Engineer: What are the two sequences, and where does the binder sit?

Analyst: The target is a bacterial ribosome hibernation promoting factor, possibly only one domain of it. The binder is a nanobody, a single antibody domain that makes most of its contacts through three loops, CDR1 to CDR3. Both chains are numbered sequentially.

Target sequence: MQMNITTRHYPDMTDALRAGVEDRLFKMERFFDRILEARVILTGEKHRHQAEITLHLPRGKRLSAKEVSTSMETAVDMAAKKIESQVKKFKEKRRDRKRVSVKI
Starting binder sequence: QVQLAESGGGLVQPGGSLRLSCSASGGIDGIARLGWYRQAPGKQRELVASIYRLYPSYTNYADSVKGRFTISRDNVEKRVYLEMNNLKPEDTAVYYCNAIKFFKDYWGQGTQVTVSS

Predicted complex (target, then binder):
Amino acid sequence: MQMNITTRHYPDMTDALRAGVEDRLFKMERFFDRILEARVILTGEKHRHQAEITLHLPRGKRLSAKEVSTSMETAVDMAAKKIESQVKKFKEKRRDRKRVSVKI
Amino acid sequence: QVQLAESGGGLVQPGGSLRLSCSASGGIDGIARLGWYRQAPGKQRELVASIYRLYPSYTNYADSVKGRFTISRDNVEKRVYLEMNNLKPEDTAVYYCNAIKFFKDYWGQGTQVTVSS
């Protein structure tokens, strides 16, 4: 999985924040190993911090989640949980398509 | 709380080698990344090398140490290592073990590495 983490109007991105974002992306890759790319955009304003996570999956599929909070850490956590739920649903749908049912 | 302890620093001649070791204890569950920073006199602390807990094949190095330094870890003993080869006077610094857990940095005491003739 390739990772692209960018900031907009958020010059104070710490190494700890970057590592925390990367750790959450690695957790998703362990859960679903077909993720091609993860794009994360961290946007800062005075009292609004936005984290947007976009996953690029096979066959042009994209999953996206965006969250806003008063801290960037919280926005990242909320966005990560939201995108994890979407990955679970995508994985379940893909797994169901590959199963063979025996009719009686 | 994570507790970090470094060892392996010392005095070495240019071109020499050292191996730094760091042990992590306490609340080590949920550590995202382990690594090494260094701080030379009058300079800011800089990242030297890092390794991720869930993906140890994902390592990062400062440009100034690529090809000379190698980070590795021992999952069983919760240790991280820095193999330093072909040491230069510019590598003289206090080296700190670092852990990142839940968006927070944890630091060891530091170990002095001195590269001098």

The site is mostly helical. It mixes acidic target residues (Asp15, Glu22, Asp23, Glu29, Glu73, Asp77) with basic ones (Arg24, Lys27, Arg30) and greasy or small ones (Leu17, Ala16, Ala19, Gly20, Phe26). The structures and the binding effects here are all model predictions, not measurements, and experiments could disagree.

Engineer: The starting design is the first reference. In CDR1, Arg33 forms a salt bridge with the target's Asp15 and packs against Ala19. In CDR3, Asp105 only grazes Ala16. Is Arg33→Phe with Asp105→Tyr a favourable change for binding the target?

Analyst: No, it is predicted to be unfavourable, and the reference stays. Phe33 still lies against Asp15 and Tyr105 now packs on Ala16, but the salt bridge is gone and the modelled pose shifts. Losing a positive charge beside an acid probably hurts, though the two mutations are not separated.

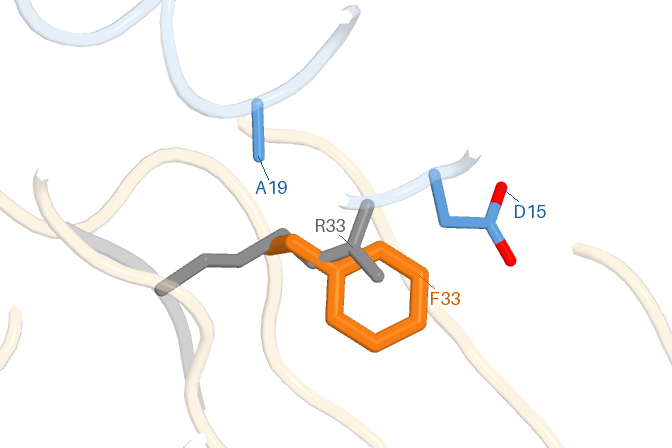
Close-up of Arg33→Phe, with the old side chain in gray, the new one in orange and the target's Asp15 and Ala19 in blue. In every panel, a dashed line is a polar contact in that particular model; the discussion ignores those that don't recur across predictions.

Engineer: Next to it in CDR1, Ala32 packs against the target's Asp23. Does Ala32→Lys make a better or a worse binder?

Analyst: A worse one, by prediction, so the reference is unchanged. The model no longer places the complex with confidence, so there are no new contacts to read. Charge alone would not predict this, since Lys could suit Asp23; the longer side chain may simply fit poorly.

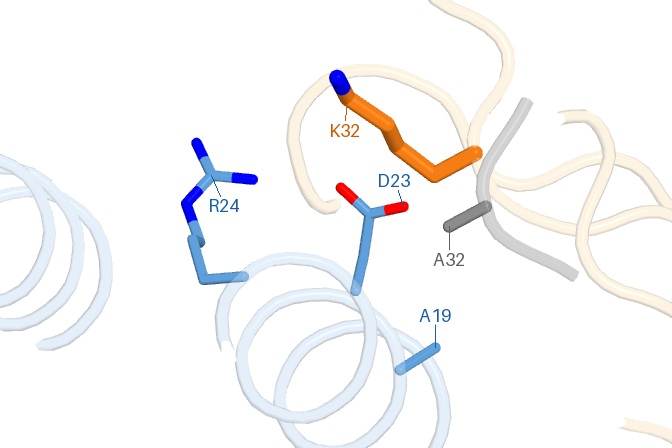
Close-up of Ala32→Lys with the target's Ala19, Asp23 and Arg24.

Engineer: Asp105 comes up again, this time alone, as Asp105→Thr. Is it correct to say that this variant outperforms the reference?

Analyst: Incorrect; predicted performance is on par, and the reference is kept. Thr105 grazes the target's Ala16 just as Asp105 does. A residue at the rim of the contact probably has little to gain or lose.

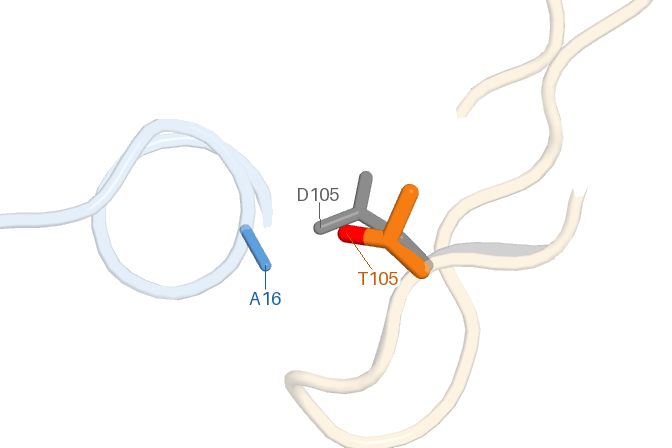
Close-up of Asp105→Thr with the target's Ala16.

Engineer: In CDR2, Tyr52 packs on the target's Ala19, Glu22 and Phe26, and hydrogen-bonds to Glu22. Is Tyr52→Asp favourable for binding?

Analyst: No, the prediction is strongly unfavourable, and the reference stands. No reliable pose emerges. Asp gives up the aromatic ring and brings a negative charge towards Glu22, which likely explains the drop.

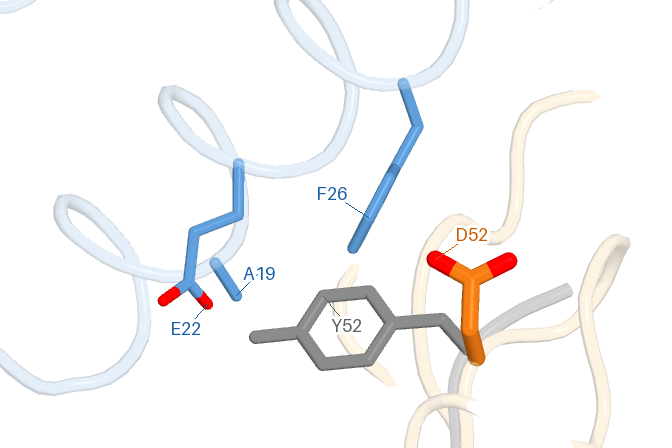
Close-up of Tyr52→Asp, the variant laid onto the earlier design's pose, with the target's Ala19, Glu22 and Phe26.

Engineer: Also in CDR2, Tyr55 packs on the target's Phe26, while Lys104 in CDR3 just reaches Ala16. Do Tyr55→Trp and Lys104→Glu together give a better or a worse binder?

Analyst: A much worse one, as modelled, so the reference remains. The interface cannot be placed confidently. Trp is aromatic too, so losing aromaticity is not the answer; its bulk or the charge reversal at 104 could be, and this pair cannot say which.

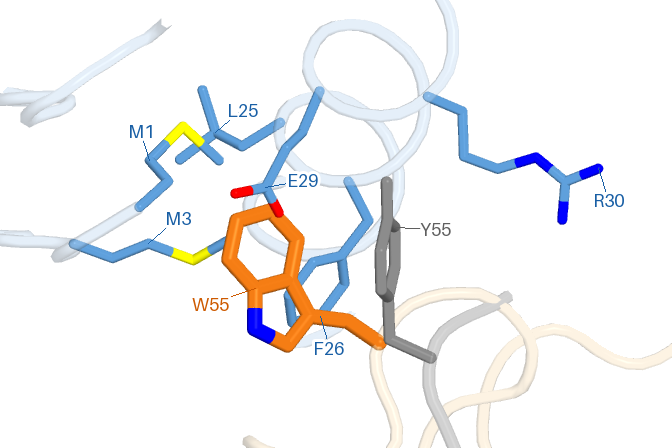
Close-up of Tyr55→Trp, the variant laid onto the earlier design's pose, with the target's Met1, Met3, Leu25, Phe26, Glu29 and Arg30.

Engineer: Tyr52→Asp returns, now with Tyr58→His. Tyr58, in CDR2, packs on the target's Phe26. Does this variant outperform the reference?

Analyst: It does not; it is predicted to fall far short, and the reference holds. Again the pose is unreliable. Tyr52→Asp alone already does this much harm, so the effect of His58 stays hidden.

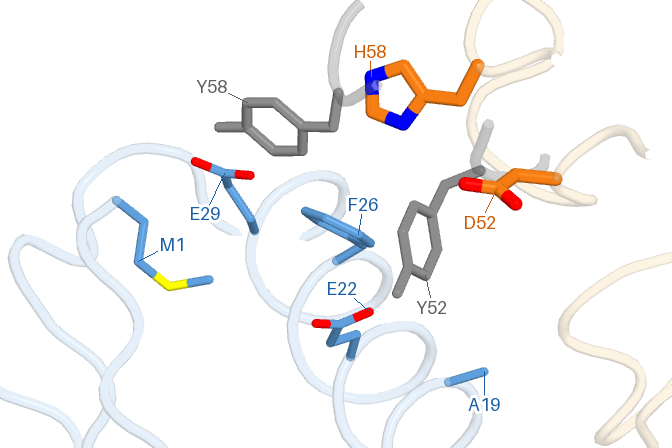
Close-up of Tyr52→Asp and Tyr58→His with the target's Met1, Ala19, Glu22, Phe26 and Glu29.

Engineer: Phe103 in CDR3 packs on the target's Leu17, Gly20, Arg24, Glu73 and Val76. Is Phe103→Leu, combined with Tyr55→His, a favourable change?

Analyst: Unfavourable, and by a large predicted margin; the reference is retained. No dependable contacts remain to compare. Both mutations replace a large aromatic side chain with a smaller one, which may weaken the packing, but neither can be blamed alone.

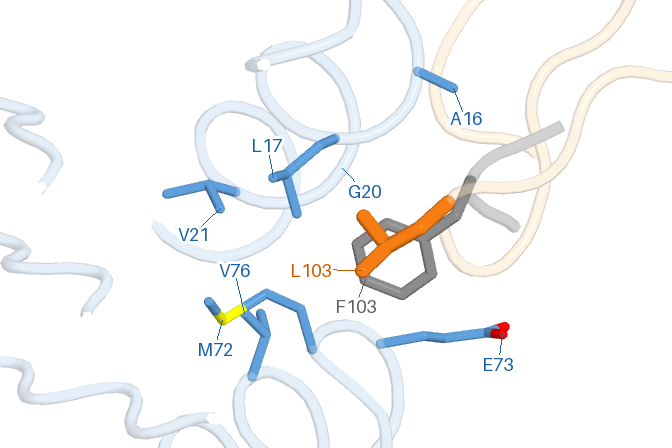
Close-up of Phe103→Leu with the target's Ala16, Leu17, Gly20, Val21, Met72, Glu73 and Val76.

Engineer: Leu54 in CDR2 packs on the target's Lys27 and Arg30. Phe102 in CDR3 has no steady target contact. Would Leu54→Ile plus Phe102→Asp be a better or a worse binder?

Analyst: A better binder, according to the prediction, and this variant becomes the reference. Ile54 keeps both contacts, and Asp102 still has none. The binder's Arg53 now sits near Lys27, a like-charge pairing that should not help. The contacts therefore don't explain the gain, or say which mutation brings it.

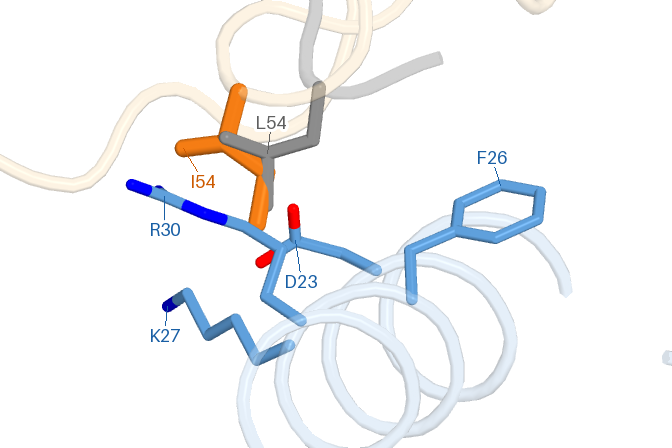
Close-up of Leu54→Ile with the target's Asp23, Phe26, Lys27 and Arg30.

Engineer: On the new reference, Arg33 keeps its salt bridge to the target's Asp15, and Tyr58 its packing on Phe26. Is it correct that Arg33→Asn with Tyr58→Trp outperforms it?

Analyst: Incorrect; it is predicted to underperform badly, and the reference is unchanged. The pose is too uncertain to read. Asn carries no charge to pair with Asp15, a plausible part of the loss, but the Trp may contribute.

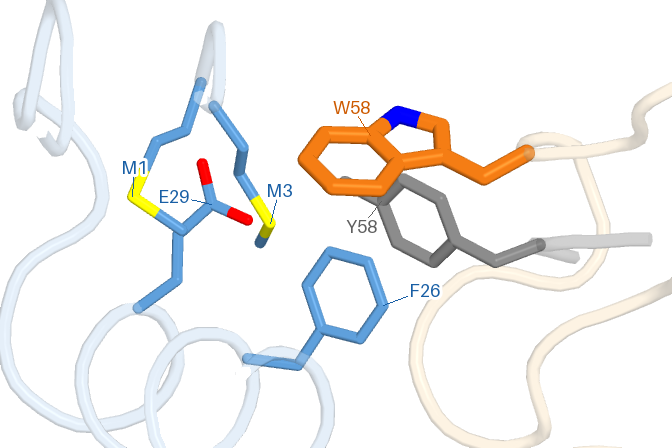
Close-up of Tyr58→Trp with the target's Met1, Met3, Phe26 and Glu29.

Engineer: Tyr55 now packs on the target's Phe26 and Arg30, and its side chain hydrogen-bonds to Arg30's backbone. Ile100, in CDR3, packs on Ala16 and Ala19. Are Tyr55→Phe and Ile100→Gln favourable together?

Analyst: No, they are predicted to be highly unfavourable, and the reference stays. The model finds no convincing placement. Phe cannot make Tyr's side-chain hydrogen bond, and Gln puts a polar group against two alanines. Either could matter.

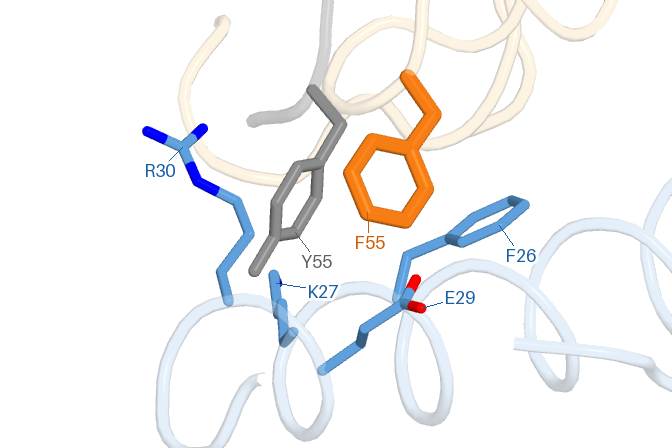
Close-up of Tyr55→Phe with the target's Phe26, Lys27, Glu29 and Arg30.

Engineer: Then take Ile100 by itself, still against the target's Ala16 and Ala19. Does Ile100→Ala make the binder better or worse?

Analyst: Worse, in the model's estimate, so the reference is kept. Ala100 touches only Ala16, and the salt bridge between the binder's Arg33 and Asp15 disappears. The backbone of the binder's Ile54 gains a hydrogen bond to Arg30, evidently without making up the difference. The smaller side chain likely fills the site less well.

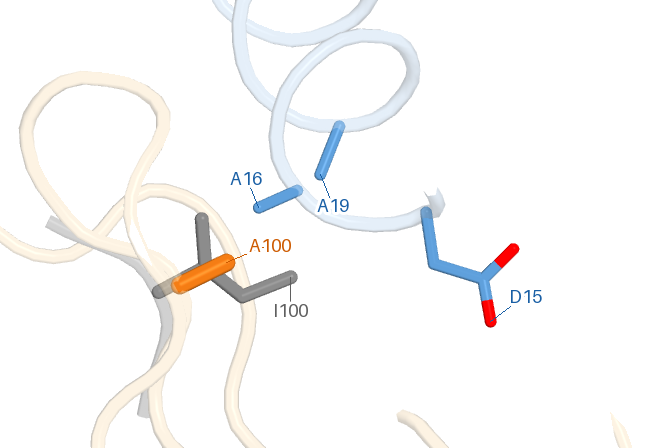
Close-up of Ile100→Ala with the target's Asp15, Ala16 and Ala19.

Engineer: Phe103 still packs on the target's Leu17, Gly20, Arg24, Glu73 and Val76. Does Phe103→Tyr, alone, outperform the reference?

Analyst: Correct, it is predicted to, and it becomes the new reference. Tyr103 keeps Leu17, Gly20 and Glu73, and adds packing and a hydrogen bond with Asp77, while contacts with Arg24 and Val76 drop out. The likely benefit is an aromatic ring that also offers a polar group to an acid.

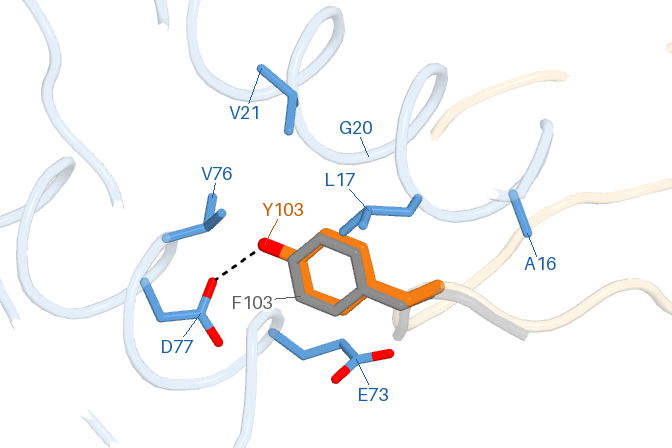
Close-up of Phe103→Tyr with the target's Ala16, Leu17, Gly20, Val21, Glu73, Val76 and Asp77.

Engineer: Back in CDR2, Tyr52 packs on the target's Ala19, Glu22 and Phe26 with a hydrogen bond to Glu22, and Tyr55 packs on Phe26. Is Tyr52→Phe with Tyr55→Lys favourable?

Analyst: Yes, favourable by prediction, and the pair is carried forward as the reference. Phe52 keeps all the packing but gives up the hydrogen bond. Lys55 still packs on Phe26 and adds a salt bridge with Glu29. That opposite-charge pairing is a reasonable explanation, though the mutations are not tested apart.

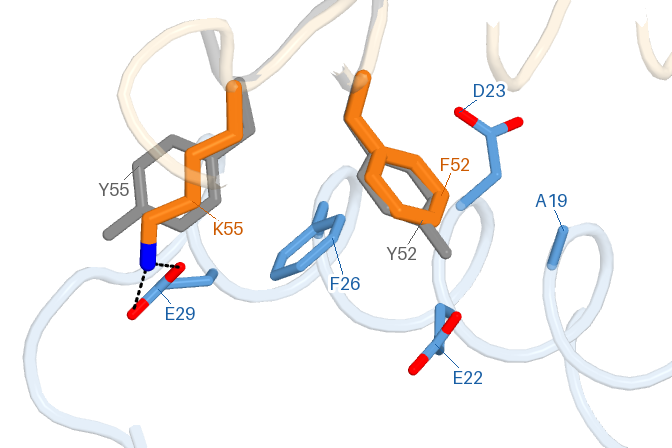
Close-up of Tyr52→Phe and Tyr55→Lys with the target's Ala19, Glu22, Asp23, Phe26 and Glu29.

Engineer: Arg33 is still bridged to the target's Asp15 and packed on Ala19. Would Arg33→Glu give a better or a worse binder?

Analyst: A far worse one, the model predicts, and the reference stands. Confidence in the pose collapses. Reversing the charge puts an acid where Asp15 had a basic partner, so repulsion is the likely cause.

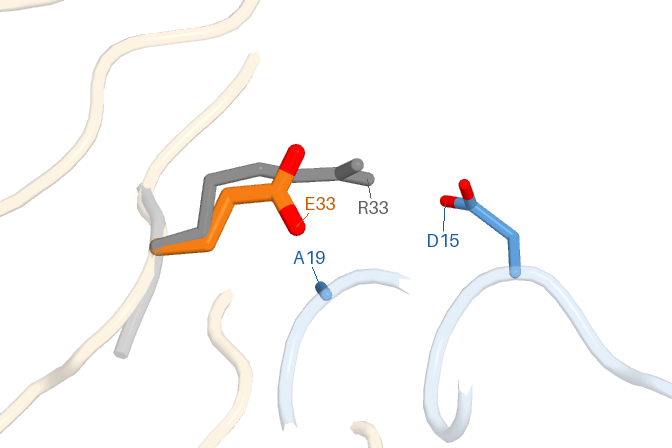
Close-up of Arg33→Glu, the variant laid onto the earlier design's pose, with the target's Asp15 and Ala19.

Engineer: Tyr58 now packs on the target's Met3 and Phe26, and Lys104 still just reaches Ala16. Is it correct that Tyr58→Arg with Lys104→Ala outperforms the reference?

Analyst: Incorrect; the two are predicted to be comparable, so the reference is not replaced. Arg58 keeps Phe26 and gains a salt bridge with Glu22, but loses Met3. Elsewhere, the binder's Tyr37 loses its hydrogen bond to Asp15. These gains and losses may roughly cancel.

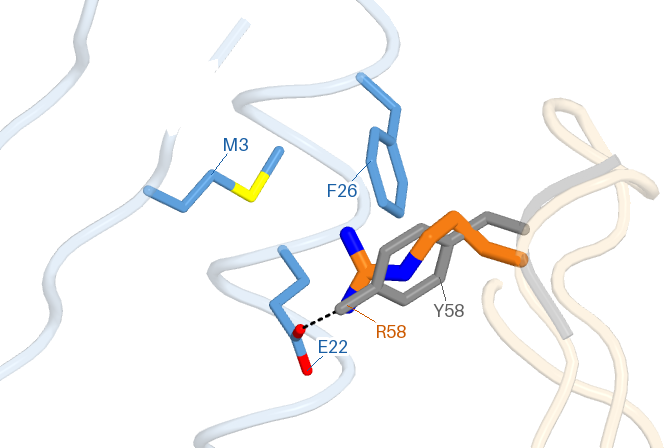
Close-up of Tyr58→Arg with the target's Met3, Glu22 and Phe26.

Engineer: Tyr58→Arg again, from the same Met3 and Phe26 packing, but now with Tyr103→Thr. Tyr103 packs on the target's Leu17, Gly20, Glu73, Val76 and Asp77, and hydrogen-bonds to Asp77. Is this favourable?

Analyst: No, it is predicted to be very unfavourable, and the reference remains. Arg58 makes the same salt bridge with Glu22, but Thr103 touches only Leu17 and Glu73. Since Arg58 is tolerated in the previous variant, the loss of the aromatic ring at 103 is the likelier cause, though not an isolated one.

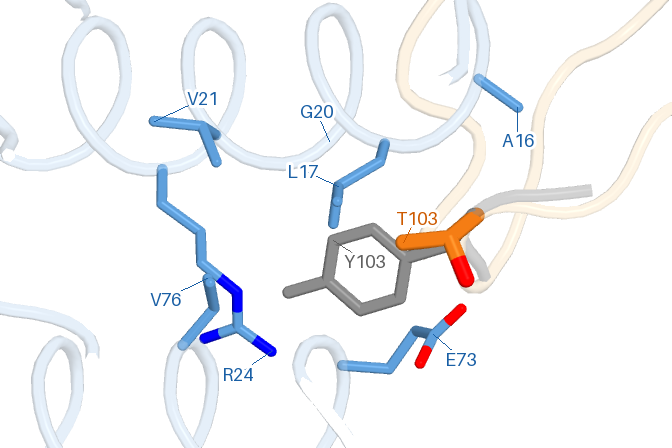
Close-up of Tyr103→Thr with the target's Ala16, Leu17, Gly20, Val21, Arg24, Glu73 and Val76.

Engineer: Tyr103 has those same contacts in the reference, and Ile54 packs on the target's Phe26 and Lys27. Do Ile54→Val and Tyr103→Ile together make a better or a worse binder?

Analyst: A much worse binder, by prediction; the reference is kept. Val54 holds its contacts and adds Arg30, and the binder's Phe52 gains Asp23. Ile103, however, keeps only Leu17 and Glu73, picks up Arg24 and loses the hydrogen bond to Asp77, while the binder's Tyr58 loses Met3. Greasiness without an aromatic ring or polar group seems insufficient at 103, with the caveat that 54 changes too.

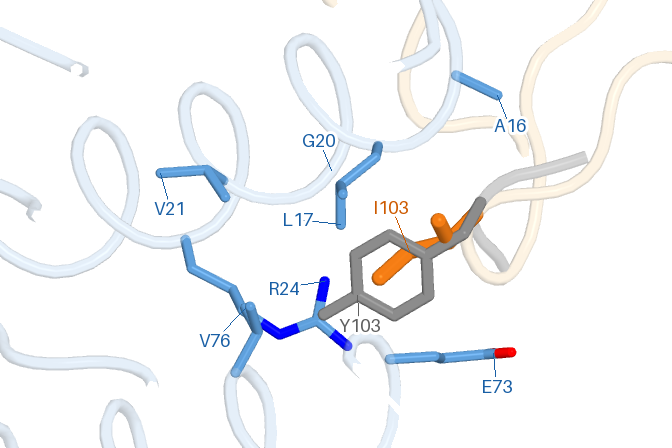
Close-up of Tyr103→Ile with the target's Ala16, Leu17, Gly20, Val21, Arg24, Glu73 and Val76.

Engineer: Which design is the overall best, then?

Analyst: The current reference, which carries Tyr52→Phe, Leu54→Ile, Tyr55→Lys, Phe102→Asp and Phe103→Tyr. It is predicted to bind far better than the start, with a confidently modelled interface.

Final binder sequence: QVQLAESGGGLVQPGGSLRLSCSASGGIDGIARLGWYRQAPGKQRELVASIFRIKPSYTNYADSVKGRFTISRDNVEKRVYLEMNNLKPEDTAVYYCNAIKDYKDYWGQGTQVTVSS

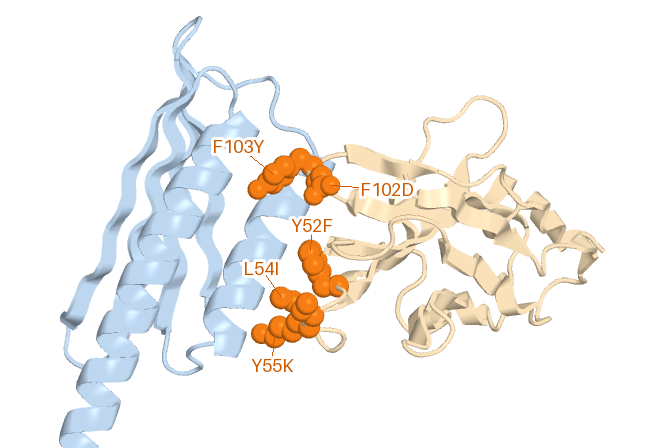
The whole final complex, with the target in pale blue, the binder in pale orange and the side chains that differ from the start as orange spheres.

Engineer: What does this target want from a binder?

Analyst: The predictions favor a basic residue at 33, facing the target's Asp15: Glu alone fails badly, and Phe and Asn fail in pairs. At 103 they favor Tyr, which combines a ring against Leu17 and Gly20 with a hydrogen bond to Asp77; Leu, Thr and Ile all do poorly, each alongside another mutation. Position 100 wants a bulky greasy side chain against Ala16 and Ala19, since Ala alone is worse and Gln fails in a pair.

In CDR2, position 52 suits an aromatic ring over Ala19 and Phe26, and Asp there is very damaging. Lys at 55 looks good beside Glu29, but it is only seen together with Phe52. Ile at 54 belongs to a successful pair whose gain the contacts don't explain. Position 58 seems to accept Tyr or Arg.

What to avoid is acid near Asp15 or Glu22, a shrunken side chain at 100, and Lys at 32. The CDR3 edge offers little leverage: Thr at 105 changes almost nothing, and Ala at 104 appears in a neutral pair.